Client: The site on this helix-turn-helix transcriptional regulator from Actinomycetes mixes charged side chains with leucines, alanines and prolines, spread over helices and loops. How can an antibody Fv cover the greasy parts without leaving polar groups unpartnered?

The target is: MRLSQTETWLPQPDLARVDVGTVLQALSDPVRLRIVRLLDATGEGSCTTLDVPVKHSTVSHHLRTLRESGVLATRLVGNTRLSRLRKDELERRFPGLLTSVLAATPPVATPEPA

The starting Fv is: VH: EVQLQESGPSLVKPSQTLSLTCSVTGDSITSDYWSWIRKFPGNKLEYMGYIGYGGRTYYHPSLKSRISITRDTSKNQYYLQLNSVTTEDTATYYCARLGQEYWGQGTSVTVSS VL: DIVLTQSPATLSVTPGDSVSLSCRASQSVSSYLHWYQQKSHESPRLLIKYASQSLSGIPSRFSGSGSGTDFTLSINSVETEDFGMYFCQQSYSGPYTFGGGTKLEIK

This is the structural model for those sequences.
Amino acid sequence: MRLSQTETWLPQPDLARVDVGTVLQALSDPVRLRIVRLLDATGEGSCTTLDVPVKHSTVSHHLRTLRESGVLATRLVGNTRLSRLRKDELERRFPGLLTSVLAATPPVATPEPA
Amino acid sequence: EVQLQESGPSLVKPSQTLSLTCSVTGDSITSDYWSWIRKFPGNKLEYMGYIGYGGRTYYHPSLKSRISITRDTSKNQYYLQLNSVTTEDTATYYCARLGQEYWGQGTSVTVSS
Amino acid sequence: DIVLTQSPATLSVTPGDSVSLSCRASQSVSSYLHWYQQKSHESPRLLIKYASQSLSGIPSRFSGSGSGTDFTLSINSVETEDFGMYFCQQSYSGPYTFGGGTKLEIK
């Protein structure tokens, strides 16, 4: 009997079957756009490592929404869920879409006075 | 406009800890992500890590055992601490805002006996 | 780690020449490749992001092309202020890495 410590990937859609509108809707939320920018800058992240101004459970819901739209893939390593952008696959399916969104997303808006 | 300025010692002995400060003006360090990058002799650049506006850090895996990035929001400064340095850590150290459109001038650090 | 190999290491040109700088990745980085300029005694400056996207404030003579493993930074009609080091950087997969640089110098 062999025990494997190999990675397991959570279910994600085949991008050939995903409409561009589904991807755009997933990217339209400010928190999800922030998460995507962070994943682009860092490579991978989890609900506990991504530094966004919402609760971890809310981050988990956003990561699920992004995964189910085809924007990111999530792998299981032990008890940890690590998400990353499907950069190559998105560029093949929707050339220039994700990179244009990333390029148009400023690092951080100046906070409004309290 | 955002400006970043590195400060700290120019000479550190092997096995000691390198400590650098980045002073930020024109923006609050709590509103963005702030990184450290270094350039070795021979012009090789290395991305070291960052600190996020919520205080979360990311470190290059090869440095994870000896790097620490921290901040003091009241001084609008963030810091690099690199433990157990060797001569191979001799480099010019830059602080930079994530997105890397704003860089400090760089500070040269030599690790030598 | 993804290795970025820049060529040539040094490129000697006369102002007014048009040049191309090469960056080759050890594996596909899709379009997640960025170009920086560093002049003597200055910090690096971002020129091109995501292979080909221009930035405000960067002269239009700078352009980028390529995807996958082969990328090019083109400078149309080099000016004297353009001499210095040029680096590529990938943000496709962590750890993010830089190329070794190309020195653009006056002939």
């Amino acid at each position: 009997m062999r025990l494997s410590q190999t990675e397991t990937w959570l279910p994600q859609p085949d991008l050939a079957r995903v409409d561009v509108g589904t991807v755009l809707q997933a990217l339209s939320d400010p928190v999800r756009l922030r998460i995507v920018r962070l994943l682009d800058a860092t490579g991978e992240g989890s609900c506990t490592t991504l530094d966004v101004p919402v609760k971890h459970s809310t981050v988990s819901h956003h990561l699920r929404t992004l995964r189910e739209s085809g924007v990111l893939a999530t792998r299981l390593v032990g008890n940890t869920r690590l998400s990353r952008l499907r950069k190559d696959e998105l560029e093949r399916r929707f050339p220039g879409l994700l990179t244009s969104v990333l390029a148009a997303t400023p690092p951080v808006a100046t906070p409004e006075p309290a | 406009e955002v400006q970043l300025q590195e400060s700290g010692p120019s000479l550190v002995k092997p096995s000691q800890t390198l400590s650098l400060t980045c002073s930020v003006t024109g923006d609050s360090i709590t509103s963005d992500y702030w990184s450290w990058i270094r350039k070795f002799p021979g012009n090789k650049l290395e991305y070291m890590g960052y600190i996020g506006y919520g205080g979360r850090t990311y470190y290059h895996p090869s440095l994870k055992s000896r790097i620490s990035i921290t901040r003091d929001t009241s001084k609008n400064q963030y810091y690099l601490q690199l433990n157990s340095v060797t001569t191979e850590d001799t480099a010019t150290y830059y602080c930079a805002r994530l997105g890397q459109e704003y860089w400090g001038q760089g500070t040269s650090v030599t690790v030598s006996s | 780690d993804i290795v970025l190999t820049q060529s040539p290491a040094t490129l000697s040109v006369t102002p007014g020449d048009s040049v191309s700088l090469s960056c080759r990745a050890s594996q596909s980085v899709s379009s997640y490749l960025h170009w920086y300029q560093q002049k003597s005694h200055e910090s690096p400056r971002l020129l091109i992001k995501y292979a080909s996207q221009s930035l405000s404030g960067i002269p239009s003579r700078f352009s980028g092309s390529g995807s996958g493993t082969d990328f090019t930074l083109s400078i149309n009609s080099v000016e004297t202020e353009d001499f210095g080091m040029y680096f590529c950087q990938q943000s496709y997969s962590g750890p993010y890495t830089f190329g070794g640089g190309t020195k653009l110098e006056i002939k």

Consultant: We can take it swap by swap. All structures and outcomes here are computed, so real binding may differ. Numbering is sequential along each chain. Antibody residues carry VH or VL, and unlabelled residues are the target's.

Client: What does VH Y53L do in CDR-H2?

Consultant: It is predicted to be tolerated, with no clear gain, so the parent sequence stays. Tyrosine rests against R34 and P53, whereas leucine meets L38, L50 and D51, and VH R56 loses its hydrogen bond to the T48 backbone. The trade seems about even.

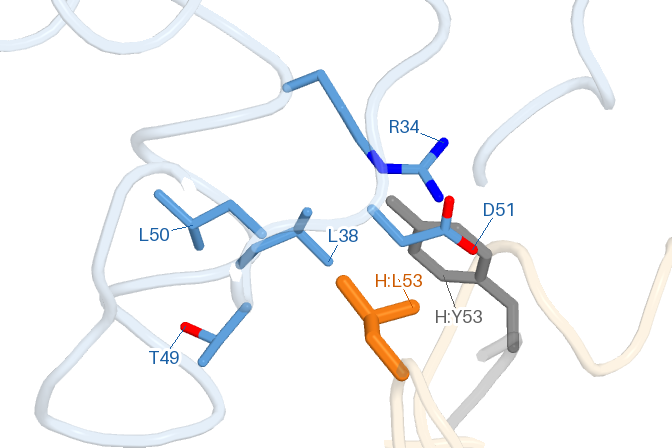
VH Y53L near R34, L38, L50 and D51, with the old side chain gray, the new one orange and target residues blue. Each close-up shows one of several predicted models, with close polar atoms joined by dashes; some don't hold up in repeat predictions, and the text doesn't count them.

Client: What about VH L98F with VL S28G and VL S30R?

Consultant: This mutant is a far poorer predicted binder. In the parent sequence, VH L98 lies against A41, while the CDR-L1 serines graze the area around D88. The mutant has no reliable placement. Phenylalanine may be too bulky beside A41, but any of the swaps could be responsible.

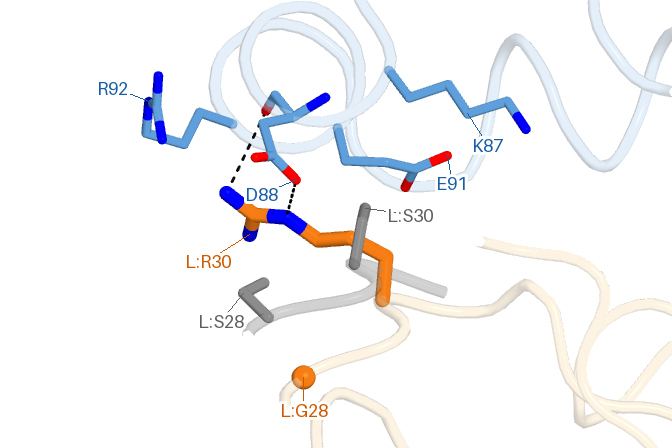
VL S30R and VL S28G beside K87, D88, E91 and R92.

Client: And VL Y32I, VL Y50W and VL Y92N?

Consultant: Together they are predicted to be very damaging. These tyrosines cover a patch that includes K87, D88, T99 and L102, and VL Y50 hydrogen-bonds to D40. No dependable pose remains. The rings probably matter, though their shares cannot be separated.

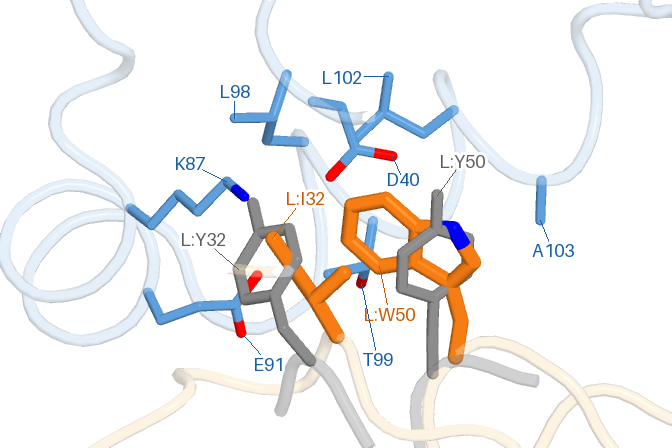
VL Y50W and VL Y32I, overlaid on the earlier pose, near D40, K87, T99 and L102.

Client: How does VL Y50R fare alone?

Consultant: It is predicted to bind much worse. This CDR-L2 tyrosine bonds to D40 while lying across T99, L102 and A103. Arginine could in principle pair with D40, but the mutant finds no convincing pose. A flexible, charged chain is probably a poor cover for this largely nonpolar surface.

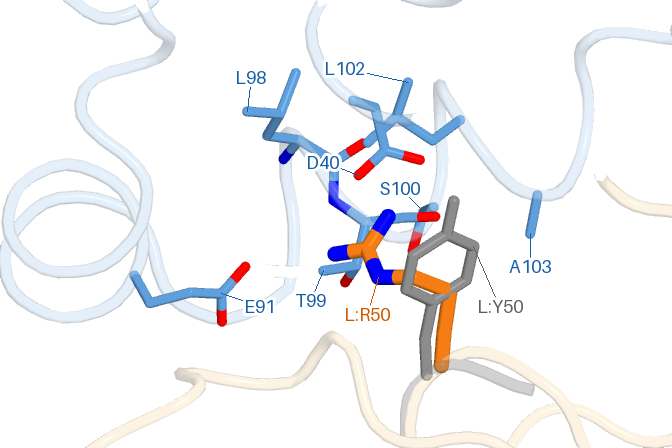
VL Y50R, overlaid on the earlier pose, among D40, T99, L102 and A103.

Client: Suppose we combine VH S31I, VH R56H and VL K49Y?

Consultant: That is expected to hurt. VH R56 sits against D51 and bonds to the T48 backbone, while VH S31 and framework residue VL K49 only brush V108 and A103, respectively. Histidine may lack arginine's reach, but the mutant's pose is too uncertain to tell.

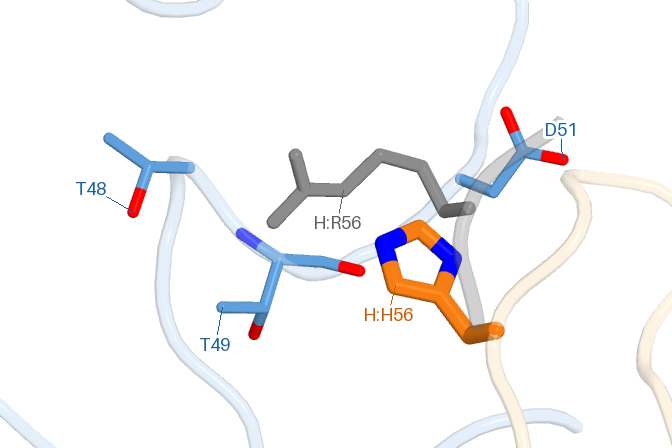
VH R56H near T48, T49 and D51.

Client: What happens with VH S31R, VH D32E and VH Y53L?

Consultant: Predicted binding is about unchanged, so we keep the parent sequence. In CDR-H1, glutamate preserves aspartate's salt bridge to R37 and contact with P107. The arginine, like the serine, only skims the target. The leucine stays against R34, gives up P53 and adds a hydrogen bond from its backbone to D51.

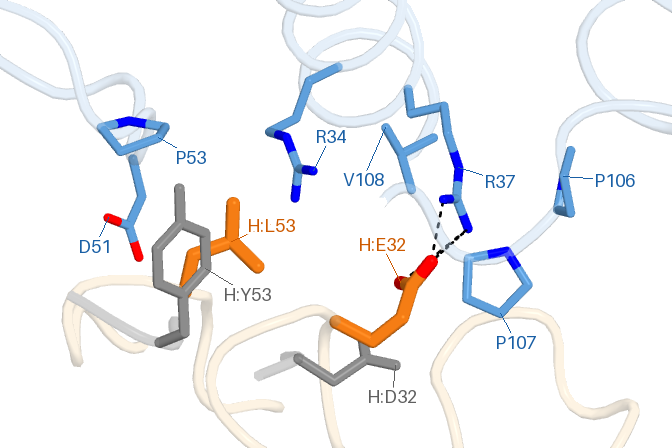
VH Y53L and VH D32E with R34, R37, D51 and P107.

Client: How about VH Y33D, VH G54L and VH L98I?

Consultant: This is a better predicted binder and becomes the parent sequence. VH Y33 lies against R34 and L38 and bonds to the D51 backbone. Aspartate instead forms a salt bridge with R34, despite the like charge of D51 nearby. VH L54 keeps glycine's backbone bond to D51 and adds a side chain against D51, V52 and P53, while VH I98 still meets A41.

VH Y50 also gains contact with L38 and bonds to the T49 and D51 backbone, although VH R56 lets go of T48 and VL Y32 of L102. Charge pairing and fuller loop coverage plausibly outweigh those losses, but no single swap can take the credit.

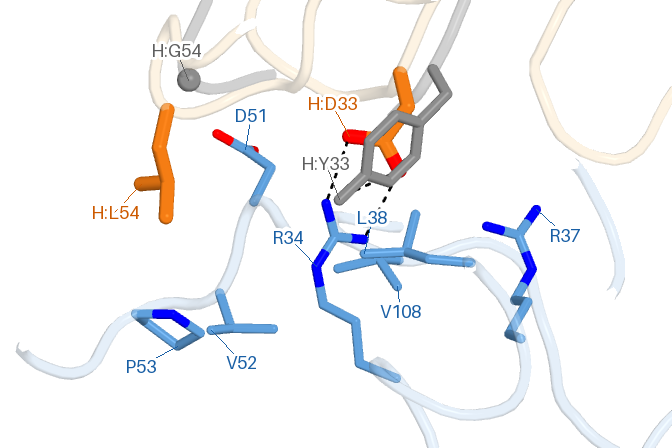
VH Y33D and VH G54L beside R34, D51, V52 and P53.

Client: What do VH S31R and VL G94A do on that background?

Consultant: They are expected to help, and both are carried forward. The contacts do not explain why. Position VH 31 barely reaches V108 before or after, and VL 94, in CDR-L3, has no lasting contact either way.

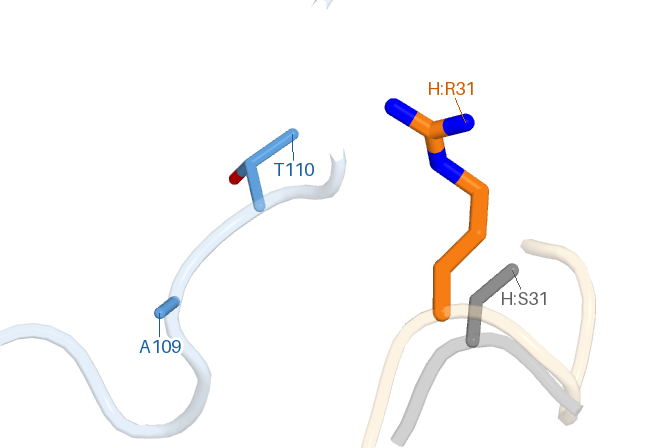
VH S31R near A109 and T110.

Client: And VH Y53P?

Consultant: It is predicted to bind worse. Tyrosine now touches R34 and V108, and its backbone bonds to D51. Proline retains only R34, and the backbone of VH R56 loses its bond to D51 too. Since leucine is tolerated here earlier, the likely problem is proline's rigid backbone and missing amide hydrogen.

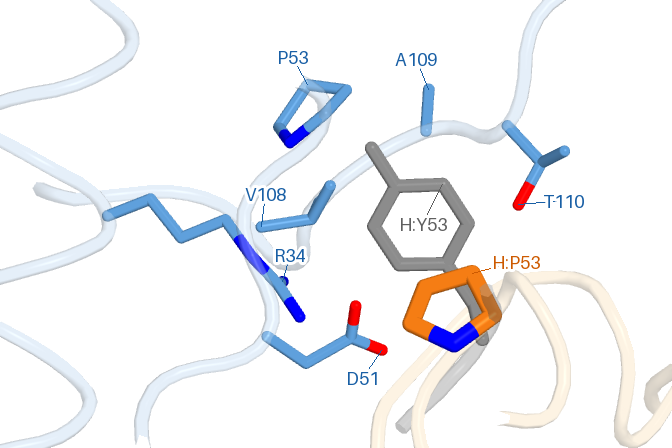
VH Y53P with R34, D51 and V108.

Client: What comes of VH I98R with VL Y96M?

Consultant: The pair is predicted to be severely damaging. VH I98 rests on A41, and VL Y96 hydrogen-bonds to K87 and the backbone of D40 and G43. The mutant shifts to another pose, with arginine just reaching D51 and methionine just reaching A109. Either a charge beside A41 or the missing hydroxyl could be the cause.

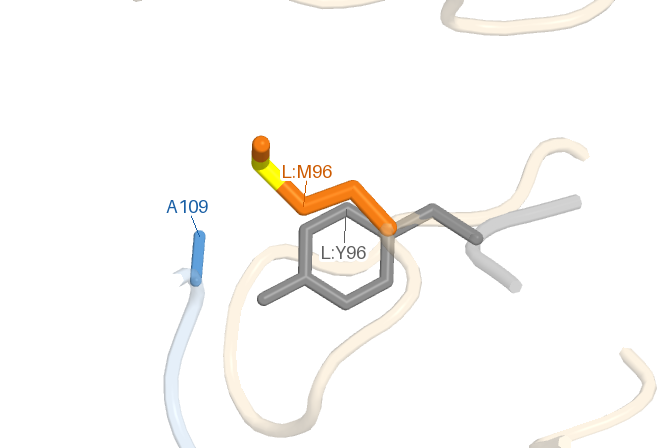
VL Y96M near A109, with the old binder overlaid on the new pose.

Client: How does VL Y50L compare?

Consultant: It is a poorer predicted binder. Leucine keeps T99 and A103 but loses L102 and the D40 hydrogen bond, and a new bond from VH R56 to the V54 backbone does not compensate. Taken with the arginine mutant, this suggests the site wants both tyrosine's broad face and its hydroxyl.

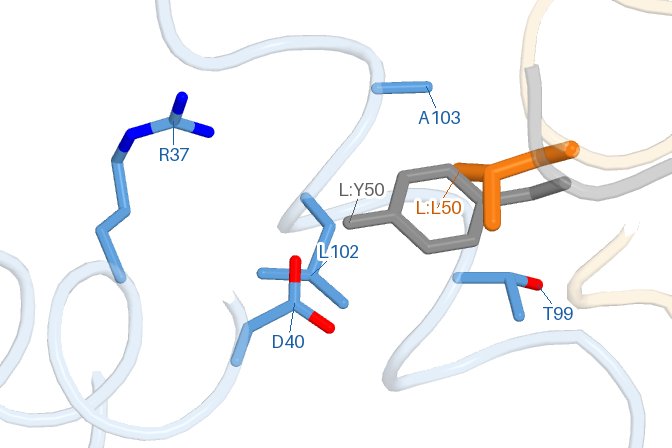
VL Y50L beside D40, T99, L102 and A103.

Client: What about VH L54S, VL Y32F and VL S91T?

Consultant: They are expected to hurt badly. In the parent sequence, VH L54 covers D51 to P53, VL Y32 leans on K87 and T99, and the VL S91 backbone bonds to K87. The mutant cannot be placed with confidence. Serine offers less packing surface, but the conservative-looking VL swaps may also contribute.

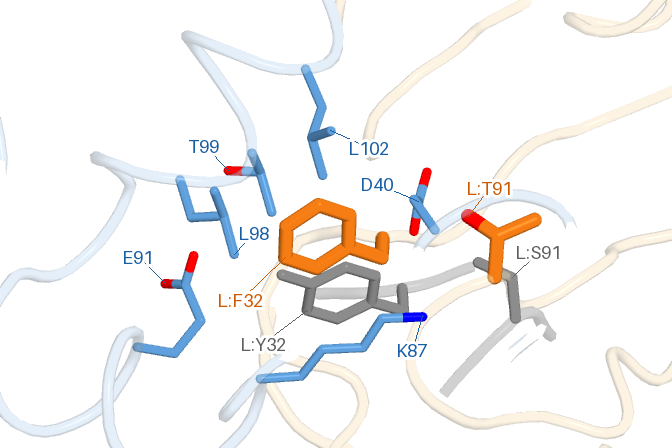
VL Y32F and VL S91T, overlaid on the earlier pose, near D40, K87 and T99.

Client: And VH D32G, VH G99I and VL A51V?

Consultant: This combination is predicted to be advantageous and becomes the parent sequence. In CDR-H3, VH G99 hardly touches R37, whereas isoleucine fits against R37, L38 and P106. VH Q100 also gains P106, and VL Y96 gains G43. VH D32 by now only rests on V108, a contact glycine gives up, and VL 51 has no steady partner before or after. Filling the space beside L38 is the likeliest benefit, though that swap is not isolated.

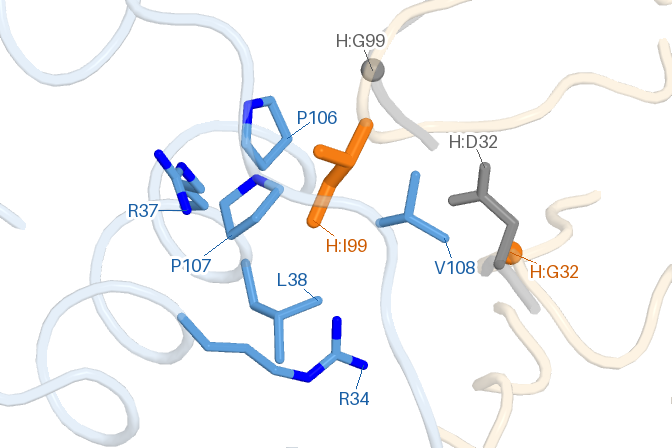
VH G99I and VH D32G with R37, L38, P106 and V108.

Client: What does VL Q53I do in CDR-L2?

Consultant: It is predicted to bind better, and we keep it. Glutamine at this stage merely grazes T99 and A103, while isoleucine settles against the methyl group of A103. Elsewhere, VH R31 and VH Y53 gain T110, and VH G32 bonds backbone to backbone with A109, although the packing just gained by VH Q100 and VL Y96 goes. Both the nonpolar match and a better-seated target tail may contribute.

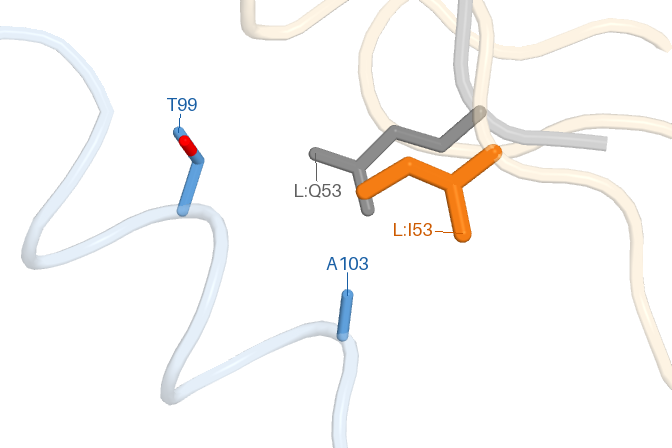
VL Q53I near T99 and A103.

Client: And VH Q100F in CDR-H3?

Consultant: That is a much poorer predicted binder. Glutamine lies against T105 and V108 and hydrogen-bonds to the backbone of P106 and P107. Phenylalanine cannot make those bonds and holds no steady contact. The CDR-H1 and CDR-H2 contacts with A109 and T110 vanish too, suggesting that glutamine pins the tail in place.

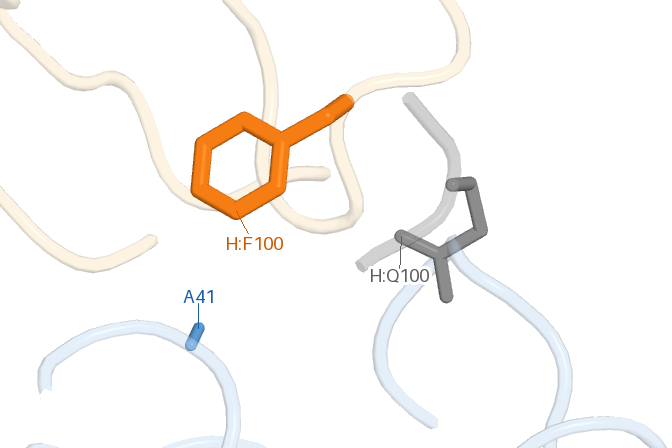
VH Q100F and target A41, with the old binder overlaid on the new pose.

Client: What about VH Y53F, VH L54I and VL Y92M?

Consultant: They are predicted to be tolerated without a clear advantage, so the parent sequence stands. Phenylalanine keeps tyrosine's contacts except P111, isoleucine covers D51 to P53 as leucine does, and methionine still lies along K87 and D88. These positions seem to need packing surface more than one exact residue.

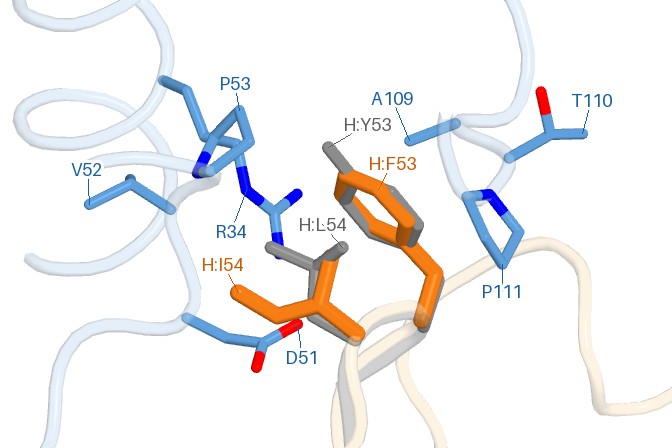
VH Y53F and VH L54I among R34, D51, V52, P53 and T110.

Client: How do VH R31T, VH Y58R and VH R97Y fare?

Consultant: The mutant is predicted to bind far worse. VH T31 loses T110 and scarcely reaches V108, and VH R58 keeps T42 but drops T49. VH Y97 gains P107 and VL Y96 gains A41, yet the bonds from VH G32 to A109 and from VH Y50 to T49 and D51 disappear. Losing those backbone anchors probably outweighs the new packing, whichever swap causes it.

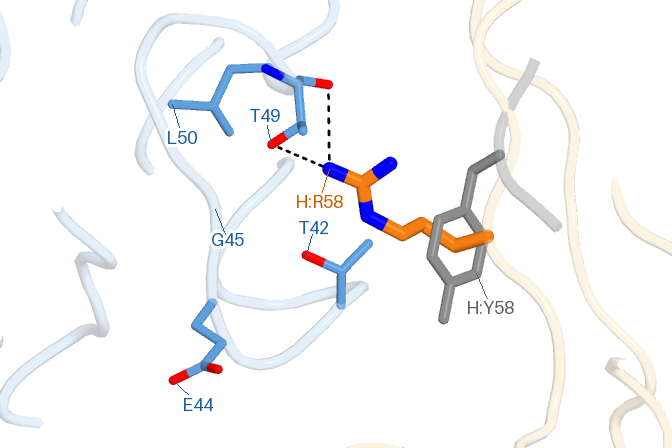
VH Y58R near T42 and T49, with the old binder overlaid on the new pose.

Client: Which design comes out best overall?

Consultant: The parent sequence reached with VL Q53I is a far better predicted binder than the start, with a confidently modelled interface. It carries S31R, D32G, Y33D, G54L, L98I and G99I in VH, and A51V, Q53I and G94A in VL.

Its sequence is: VH: EVQLQESGPSLVKPSQTLSLTCSVTGDSITRGDWSWIRKFPGNKLEYMGYIGYLGRTYYHPSLKSRISITRDTSKNQYYLQLNSVTTEDTATYYCARIIQEYWGQGTSVTVSS VL: DIVLTQSPATLSVTPGDSVSLSCRASQSVSSYLHWYQQKSHESPRLLIKYVSISLSGIPSRFSGSGSGTDFTLSINSVETEDFGMYFCQQSYSAPYTFGGGTKLEIK

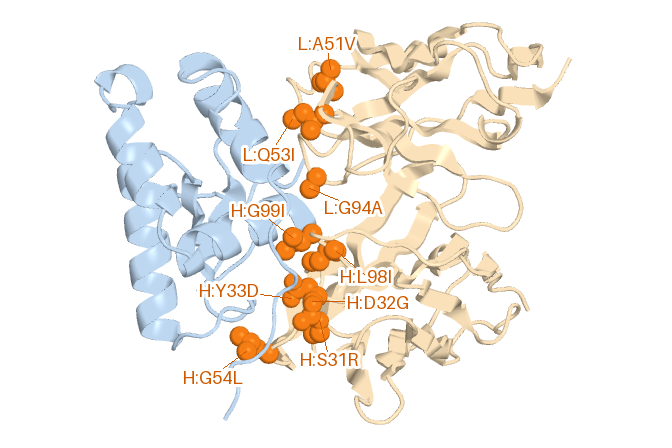
The whole final complex, with the target pale blue, the binder pale orange and side chains that differ from the start as orange spheres.

Client: So what does this target want from a binder?

Consultant: The predictions favor nonpolar packing held in place by hydrogen bonds, often to the target's backbone. Single swaps give the firmest support for tyrosine at VL 50, spanning D40 and L102, glutamine at VH 100 for the tail, and isoleucine at VL 53 against A103.

Grouped swaps and contacts point to an acid at VH 33 facing R34, and aliphatic side chains at VH 54, VH 98 and VH 99, against the D51 loop, A41 and L38, respectively. They also favor keeping VH Y50 and VH R56 on that loop, and VL Y32 and VL Y96 around K87. VH 53 and VL 92 appear to accept other large hydrophobic residues.

The predictions argue against proline at VH 53, arginine or leucine at VL 50, phenylalanine at VH 100 and, less certainly, an aromatic or charged side chain at VH 98.